The target is a bacterial anti-sigma factor antagonist.

Target sequence: MTNYQSRLRIKKVDDVTRVEFIDRNILDEGNIQAIGEEITDLIDQETVPKLLISFANVDHLSSSALGTLITISRRVKNRGGELRLSDIDPQIYDVFVITRLNKIFDIHETSEDAIKSFQA

Starting minibinder sequence: SPTQRLAASAVERIAGFIRRNAGFVERIARDLGDNWSAGDVIGRLERYGRRANRGQARMLARFADLLADPTEDEATALIRILILELAQ

Predicted starting complex, target first:
């Protein structure tokens, strides 16, 4: 039996896949590749993925994590899906503005608002 | 498999280049002001390549090629992320 430990909390809300991170340091450099692969697998399970990534437990983001988010966004868009981010702490949101990531991502204050935004 | 080379490994190669040339890249971004795009930086890097040694010129050309596939917004965000990391 392998020592598999999921690093994500995943819940379906209607047709939206909601992803949360289990602990605060999960987006450190050593974990990013595994997390990116788990999220990529979620994206690939759907023909037209609707994905919400909540940052409620995240108080620090590495540059590799930010870069991985760009690749996730590209993969969701390539499948005709939609991506939303939510619950980004204000100090982390400043990083999104400085890096112009706020121009790439559809960012909502809360998961509830983000889920509502998937309705046409 | 050749198309997968732009995944995580491409980001790491770009980060490595920026770290080895931090003052150079930072100066270019600073000279462009606050409202630059990836195309602005890549254009400066390509012009600067005439004065760099041959190894630096080859790496600058690969850097520009690696960014050619992203959208302008994606490339701009990636470069800004890497410059921000270097300020740490």
């Amino acid at each position: 039996m392998t020592n598999y430990q999921s690093r994500l909390r995943i819940k379906k809300v209607d047709d939206v896949t909601r992803v949360e991170f289990i602990d605060r340091n999960i987006l450190d450099e050593g974990n990013i590749q595994a997390i990116g692969e788990e999220i990529t697998d979620l994206i690939d399970q759907e023909t037209v993925p609707k994905l919400l990534i909540s940052f409620a437990n995240v108080d620090h983001l590495s540059s590799s994590a930010l870069g991985t988010l760009i690749t996730i966004s590209r993969r969701v868009k390539n499948r005709g899906g939609e991506l939303r981010l939510s619950d980004i702490d204000p100090q982390i949101y400043d990083v999104f503005v400085i890096t112009r990531l706020n121009k790439i991502f559809d960012i909502h204050e809360t998961s509830e608002d983000a889920i509502k935004s998937f309705q046409a | 498999s050749p198309t997968q080379r732009l995944a995580a490994s491409a980001v790491e190669r770009i980060a490595g280049f920026i770290r080895r040339n931090a003052g150079f890249v930072e100066r270019i971004a600073r000279d462009l002001g606050d409202n630059w795009s990836a195309g602005d930086v890549i254009g400066r890097l390509e012009r600067y390549g005439r004065r760099a040694n041959r190894g630096q010129a080859r790496m600058l050309a690969r850097f520009a090629d690696l960014l050619a596939d992203p959208t302008e917004d994606e490339a701009t965000a990636l470069i800004r992320i890497l410059i921000l990391e270097l300020a740490q």

All structures and binding outcomes described here were predicted by computation, and none was measured in an experiment.

## Candidate 1: D69Y, L78K, R80Y

Incorporating D69Y, L78K and R80Y into the binder was predicted to reduce affinity. In the starting design, Asp69 made a backbone hydrogen bond to target Arg74, and Leu78 grazed target Ile70. Arg80 lay against target Thr99 and Arg100 and hydrogen-bonded to the backbone of target Ile98. The variant could not be placed reliably, so the cause was unresolved, and the starting design remained the current lead.

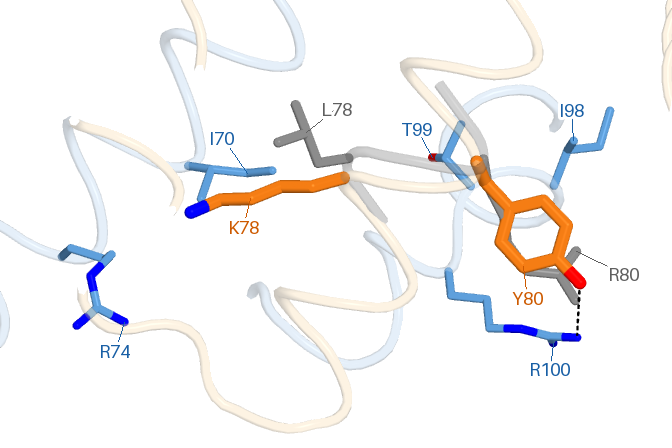
R80Y and L78K are shown with old side chains in gray, new ones in orange, and target Ile70, Arg74, Ile98, Thr99 and Arg100 in blue. Throughout, dashed lines are the polar contacts of just the one model drawn; the description keeps to bonds found in a majority of the models.

## Candidate 2: E74G, L78K, E85D

The E74G, L78K, E85D variant seemed, in the prediction, to bind far less strongly than the current lead. Binder Glu74 had formed a salt bridge with target Arg74 and rested on target Ile70 and Ile104, while Glu85 hydrogen-bonded to target Ser63. Glycine cannot form that bridge and tends to destabilize helices, a plausible cost, but no dependable pose emerged and no substitution could be singled out.

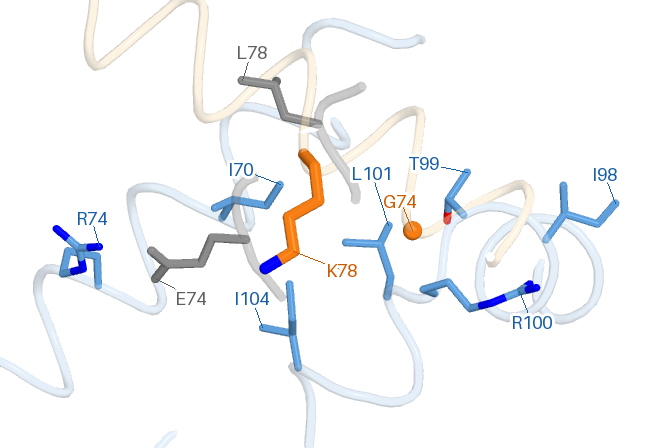
E74G and L78K are overlaid on the earlier pose, near target Ile70, Arg74 and Ile104.

## Candidate 3: D31S, Q56E, D69E

The computed effect of D31S, Q56E and D69E on binding was positive. Binder positions 31 and 56 had no consistent target contact before or after. At loop position 69, glutamate gave up the backbone hydrogen bond to target Arg74 and made nothing lasting in its place. The contacts therefore did not explain the gain. All three substitutions were carried forward in the new lead.

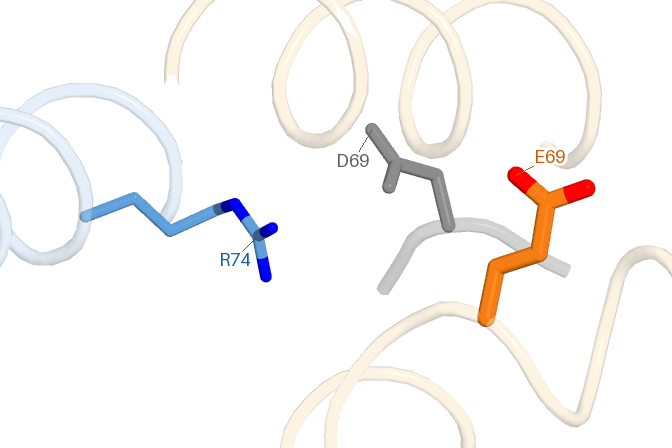
D69E is shown with target Arg74.

## Candidate 4: L78V

The binder bearing L78V was predicted to engage the target less tightly than the current lead. In that lead, Leu78 on helix 5 sat against target Ile70. Valine only brushed it, and the pose shifted. Valine is shorter and less comfortable in a helix, so it probably filled this nonpolar contact less well. Leucine was retained.

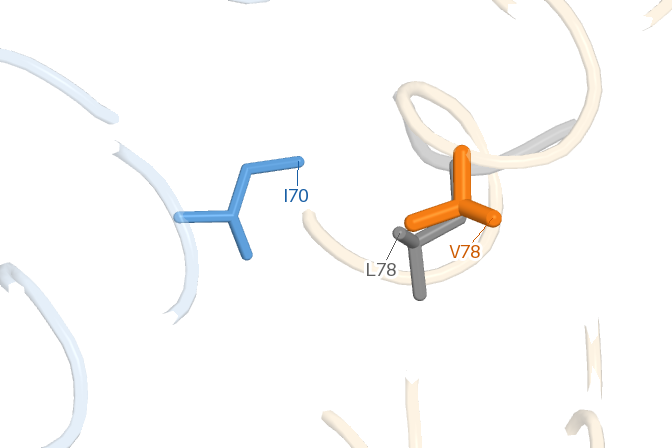
L78V is shown with target Ile70.

## Candidate 5: T76D

With T76D, the modelled binder appeared to bind far more tightly. Thr76, on helix 5, had only skimmed target Thr99 and Arg100, whereas aspartate formed a salt bridge with Arg100. Its negative charge may also have eased the repulsion between that target arginine and binder Arg80.

The pose shifted too. On binder helix 4, Arg58 gained a hydrogen bond to target Gln33, and Met59 settled against target Ser63 and Ser64. Binder Asp34 lost its backbone hydrogen bond to target Arg100, and Glu74 stopped packing against target Arg74, though their salt bridge survived. One substitution can thus rearrange contacts well beyond its own site. This candidate became the current lead.

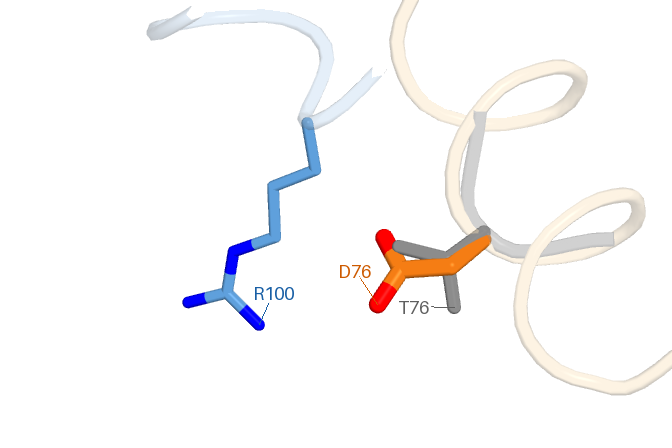
T76D is shown with target Arg100.

## Candidate 6: R62K, E69R, E74R

Incorporating R62K, E69R and E74R was predicted to reduce affinity sharply. Binder Arg62 had lain against target Gly67 and Thr68, hydrogen-bonding to Thr68 and Thr71. Binder Glu69 had grazed target Arg74, the salt-bridge partner of Glu74. Putting positive charges near that arginine probably caused repulsion, and lysine may not have reproduced the bonds of Arg62. Without a reliable pose, neither explanation could be checked.

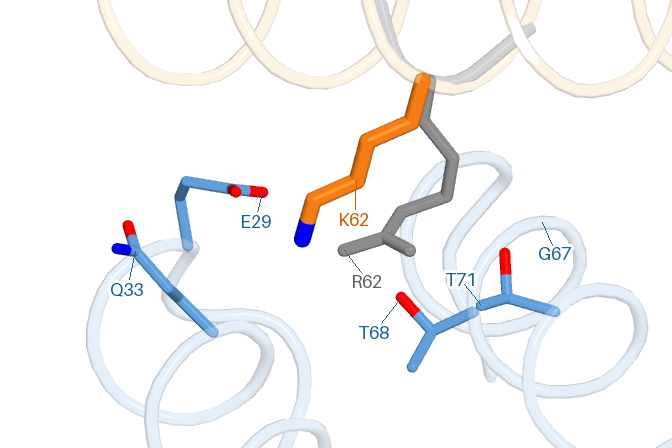
R62K is overlaid on the earlier pose, near target Gly67, Thr68 and Thr71.

## Candidate 7: E69M

The E69M variant seemed, as modelled, to bind about as strongly as the current lead. Glutamate and methionine both made only glancing contact with target Arg74, suggesting that the negative charge at this loop position contributed little. The lead kept Glu69.

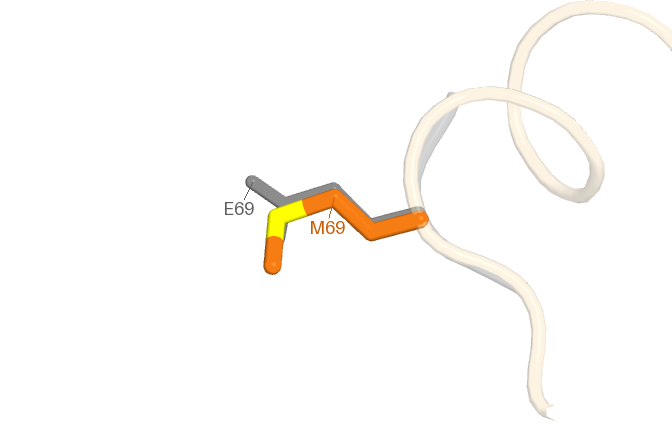
E69M is shown, with no target residue close enough to draw.

## Candidate 8: E85L

The predicted effect of E85L on binding was roughly neutral. Glu85, on helix 5, had hydrogen-bonded to target Ser63, which leucine scarcely reached. A hydrogen bond can be worth little when water would satisfy the same groups, and that may have applied here. The substitution was not kept.

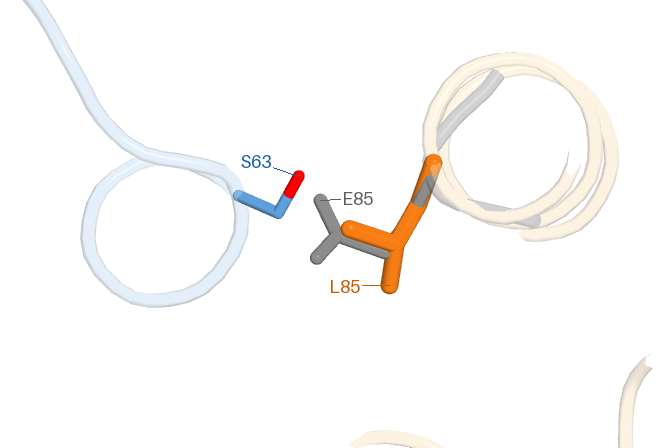
E85L is shown with target Ser63.

## Candidate 9: F63V, L66I, A77G

The binder bearing F63V, L66I and A77G was computed to engage the target far less tightly than the current lead. Val63 lost the light contact that phenylalanine had made with target Ser63 and Gly67. Ile66 packed against target Ile70 and Arg74 instead of Ile70 and Thr71, keeping its backbone hydrogen bond to Arg74. Ala77 had nestled against target Leu101, but glycine only grazed Leu101 and Thr99.

Binder Met59 also came away from target Ser63, while Glu69 gained a backbone hydrogen bond to target Arg74. Poorer packing was a likely cause, though it could not be assigned to one substitution.

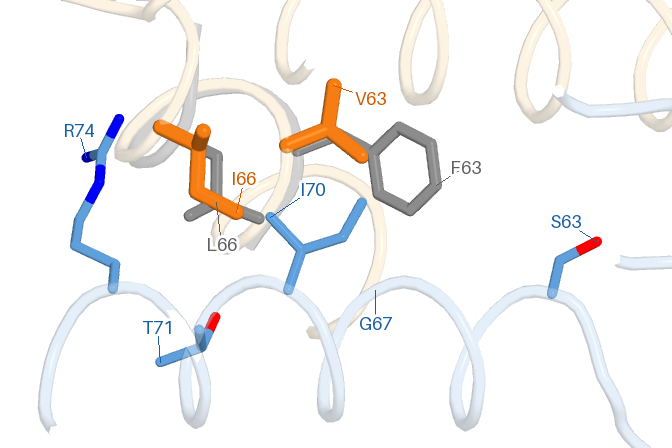
L66I and F63V are shown with target Ser63, Gly67, Ile70, Thr71 and Arg74.

## Candidate 10: R62I, E74T, E85Y

With R62I, E74T and E85Y, the binder appeared in the prediction to bind much less tightly. Ile62 still touched target Gly67 but could not hydrogen-bond to Thr68 or Thr71. Binder Thr74 stayed against target Ile70 but lacked the salt bridge to Arg74. Tyr85 lay against target Ser63 and bonded to its backbone, and Glu69 gained a backbone hydrogen bond to target Arg74. The polar contacts lost at binder positions 62 and 74 probably outweighed these additions.

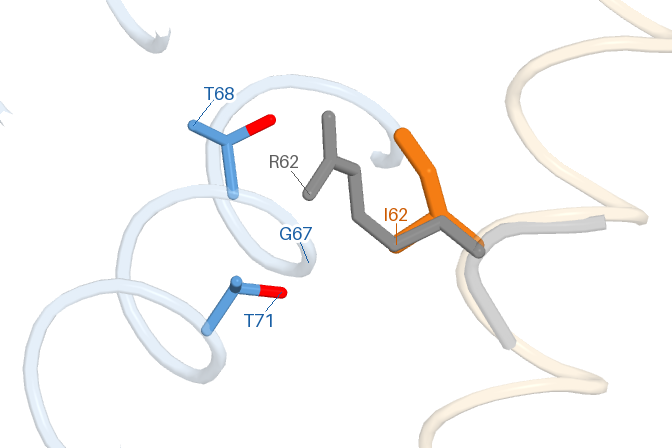
R62I is shown with target Gly67, Thr68 and Thr71.

## Candidate 11: E69L

Incorporating E69L left predicted affinity essentially unaltered. Leucine, like glutamate and methionine, merely brushed target Arg74, consistent with a position at the rim of the interface. The current lead was unchanged.

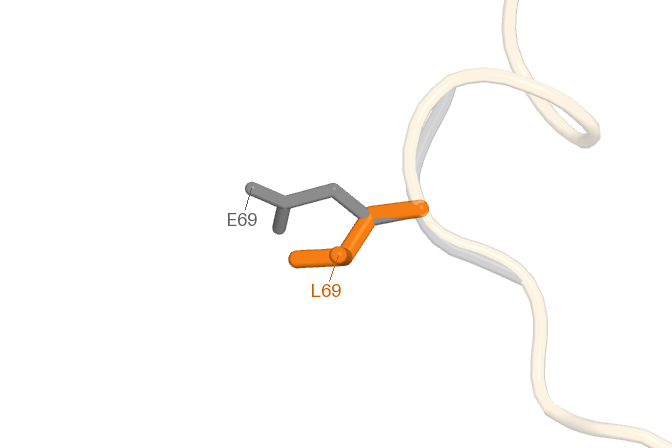
E69L is shown, with no target residue near enough to appear.

## Candidate 12: R58S, R62Y, D76Y

The R58S, R62Y, D76Y variant seemed, by computation, to bind far less strongly than the current lead. Ser58 lost the hydrogen bond to target Gln33, and Tyr62 traded the bonds to target Thr68 and Thr71 for a faint touch on Thr68. Tyr76 packed against and hydrogen-bonded to target Arg100, but without a charge it could not keep the salt bridge. New contacts from binder Leu66 to target Arg74 and from binder Arg80 to the backbone of target Ile98 apparently did not offset the combined losses.

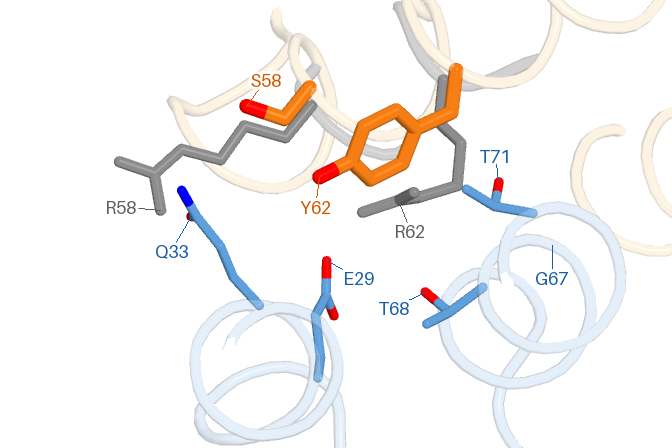
R62Y and R58S are shown with target Glu29, Gln33, Gly67, Thr68 and Thr71.

## Candidate 13: L66W

The modelled effect of L66W on binding was strongly negative. Binder Leu66, on helix 4, had fitted against target Ile70 and Thr71. Tryptophan lay over target Gly67 and Thr68 instead, hydrogen-bonding to Thr71 and keeping the backbone bond to Arg74.

Although binder Glu74 gained packing against target Arg74, helix 4 suffered. Arg58 lost its bond to target Gln33, Met59 its packing with target Ser63, and Arg62 its packing with target Gly67. The bulky ring probably made its own contacts by crowding out those of its neighbours.

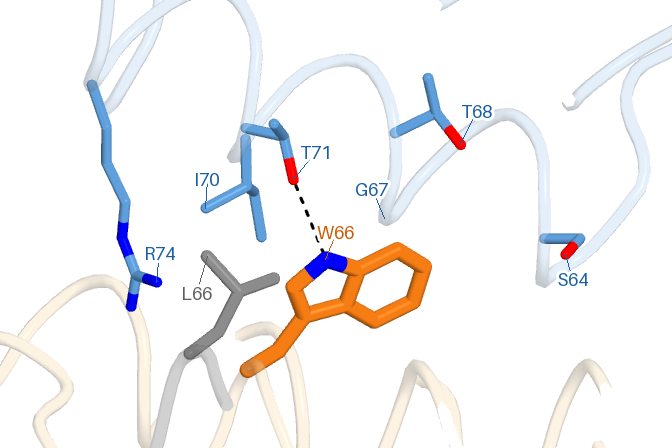
L66W is shown with target Gly67, Thr68, Ile70, Thr71 and Arg74.

## Candidate 14: D73F, E74V, L84F

The binder bearing D73F, E74V and L84F was expected to engage the target far less tightly than the current lead. Along helix 5, Asp73 had skimmed target Lys103 and Ile104, Glu74 had paired with target Arg74, and Leu84 had rested on target Ile98. No trustworthy pose was found. Losing the salt bridge and adding aromatic bulk could each have contributed.

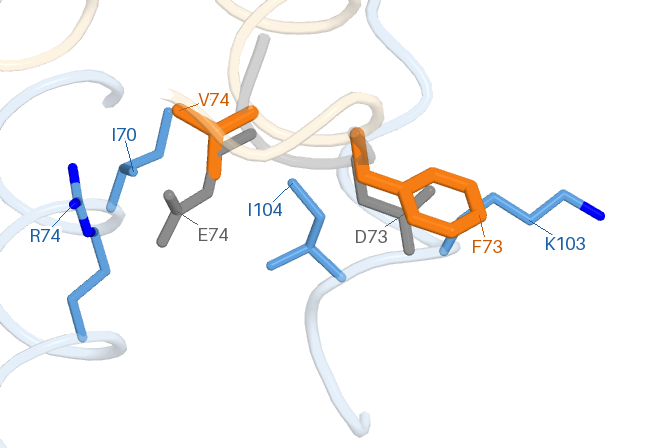
E74V and D73F are shown with target Ile70, Arg74, Lys103 and Ile104.

## Candidate 15: A77F

With A77F, the binder was predicted to bind much less tightly. The methyl group of Ala77, on helix 5, had sat directly against target Leu101. The variant's placement was uncertain, but a phenyl ring probably had no room where the two proteins approached so closely.

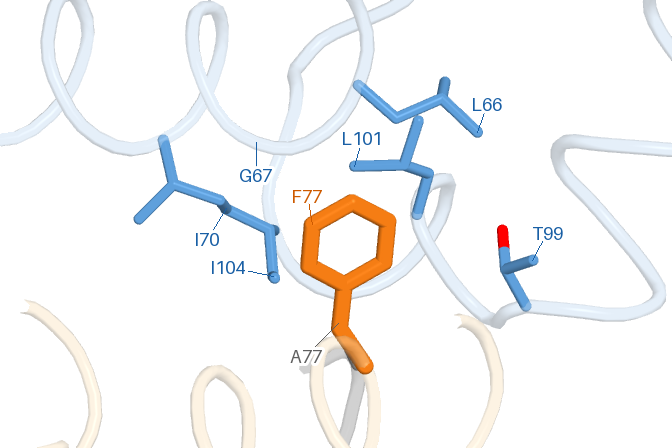
A77F is shown with target Leu66, Ile70, Thr99, Leu101 and Ile104.

## Candidate 16: R58K

Incorporating R58K made little difference to predicted affinity. Lysine preserved the hydrogen bond from helix 4 to target Gln33 and also packed against that residue, suggesting that either long, positively charged donor could serve. The current lead kept Arg58.

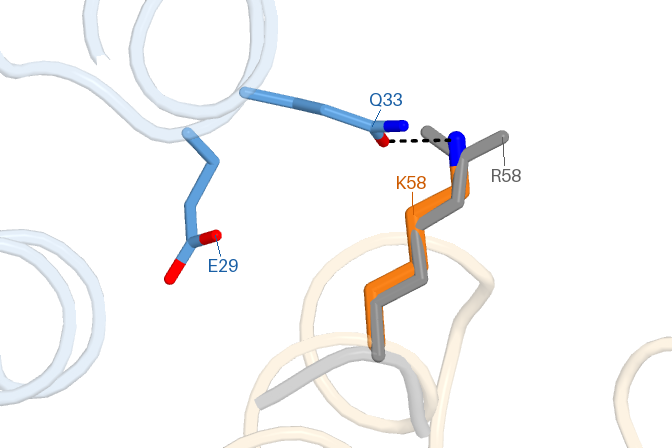
R58K is shown with target Glu29 and Gln33.

## What this target wants from a binder

The best design was candidate 5, which carried D31S, Q56E, D69E and T76D. Its interface was modelled with confidence, and it was predicted to bind far better than the starting design.

Final sequence: SPTQRLAASAVERIAGFIRRNAGFVERIARSLGDNWSAGDVIGRLERYGRRANRGEARMLARFADLLAEPTEDEADALIRILILELAQ

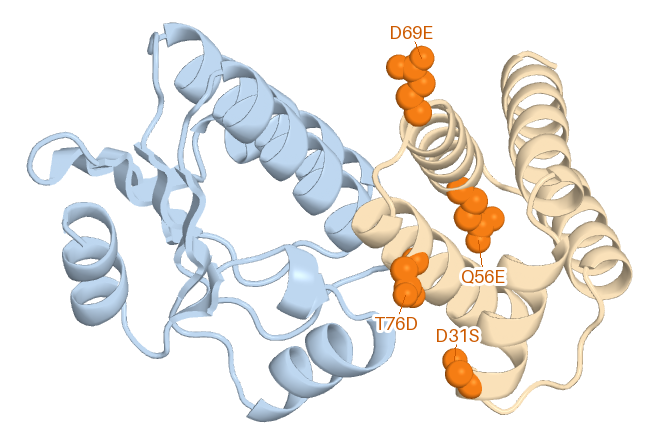
The final complex is shown with the target in pale blue, the binder in pale orange, and side chains that differ from the start as orange spheres.

The predictions favored an interface carried by binder helices 4 and 5, with acidic side chains facing the target's arginines. Asp76 opposite target Arg100 had the clearest support. Glu74 opposite target Arg74, and Arg62 donating hydrogen bonds to target Thr68 and Thr71, also looked worth keeping, although neither was changed alone.

For packing, they favored binder Leu66 and Leu78 against target Ile70, and the small Ala77 against target Leu101. Binder Leu32 and Leu84 met target Ile98, and Met59, Arg80 and Ile81 added further packing, but none of these was tested individually. There was more freedom at binder position 58 (arginine or lysine), 69 (glutamate, methionine or leucine) and 85 (glutamate or leucine).

The predictions argued against large aromatic rings at binder positions 66 and 77, against shortening Leu78 to valine and, less directly, against removing the charges at 62, 74 and 76.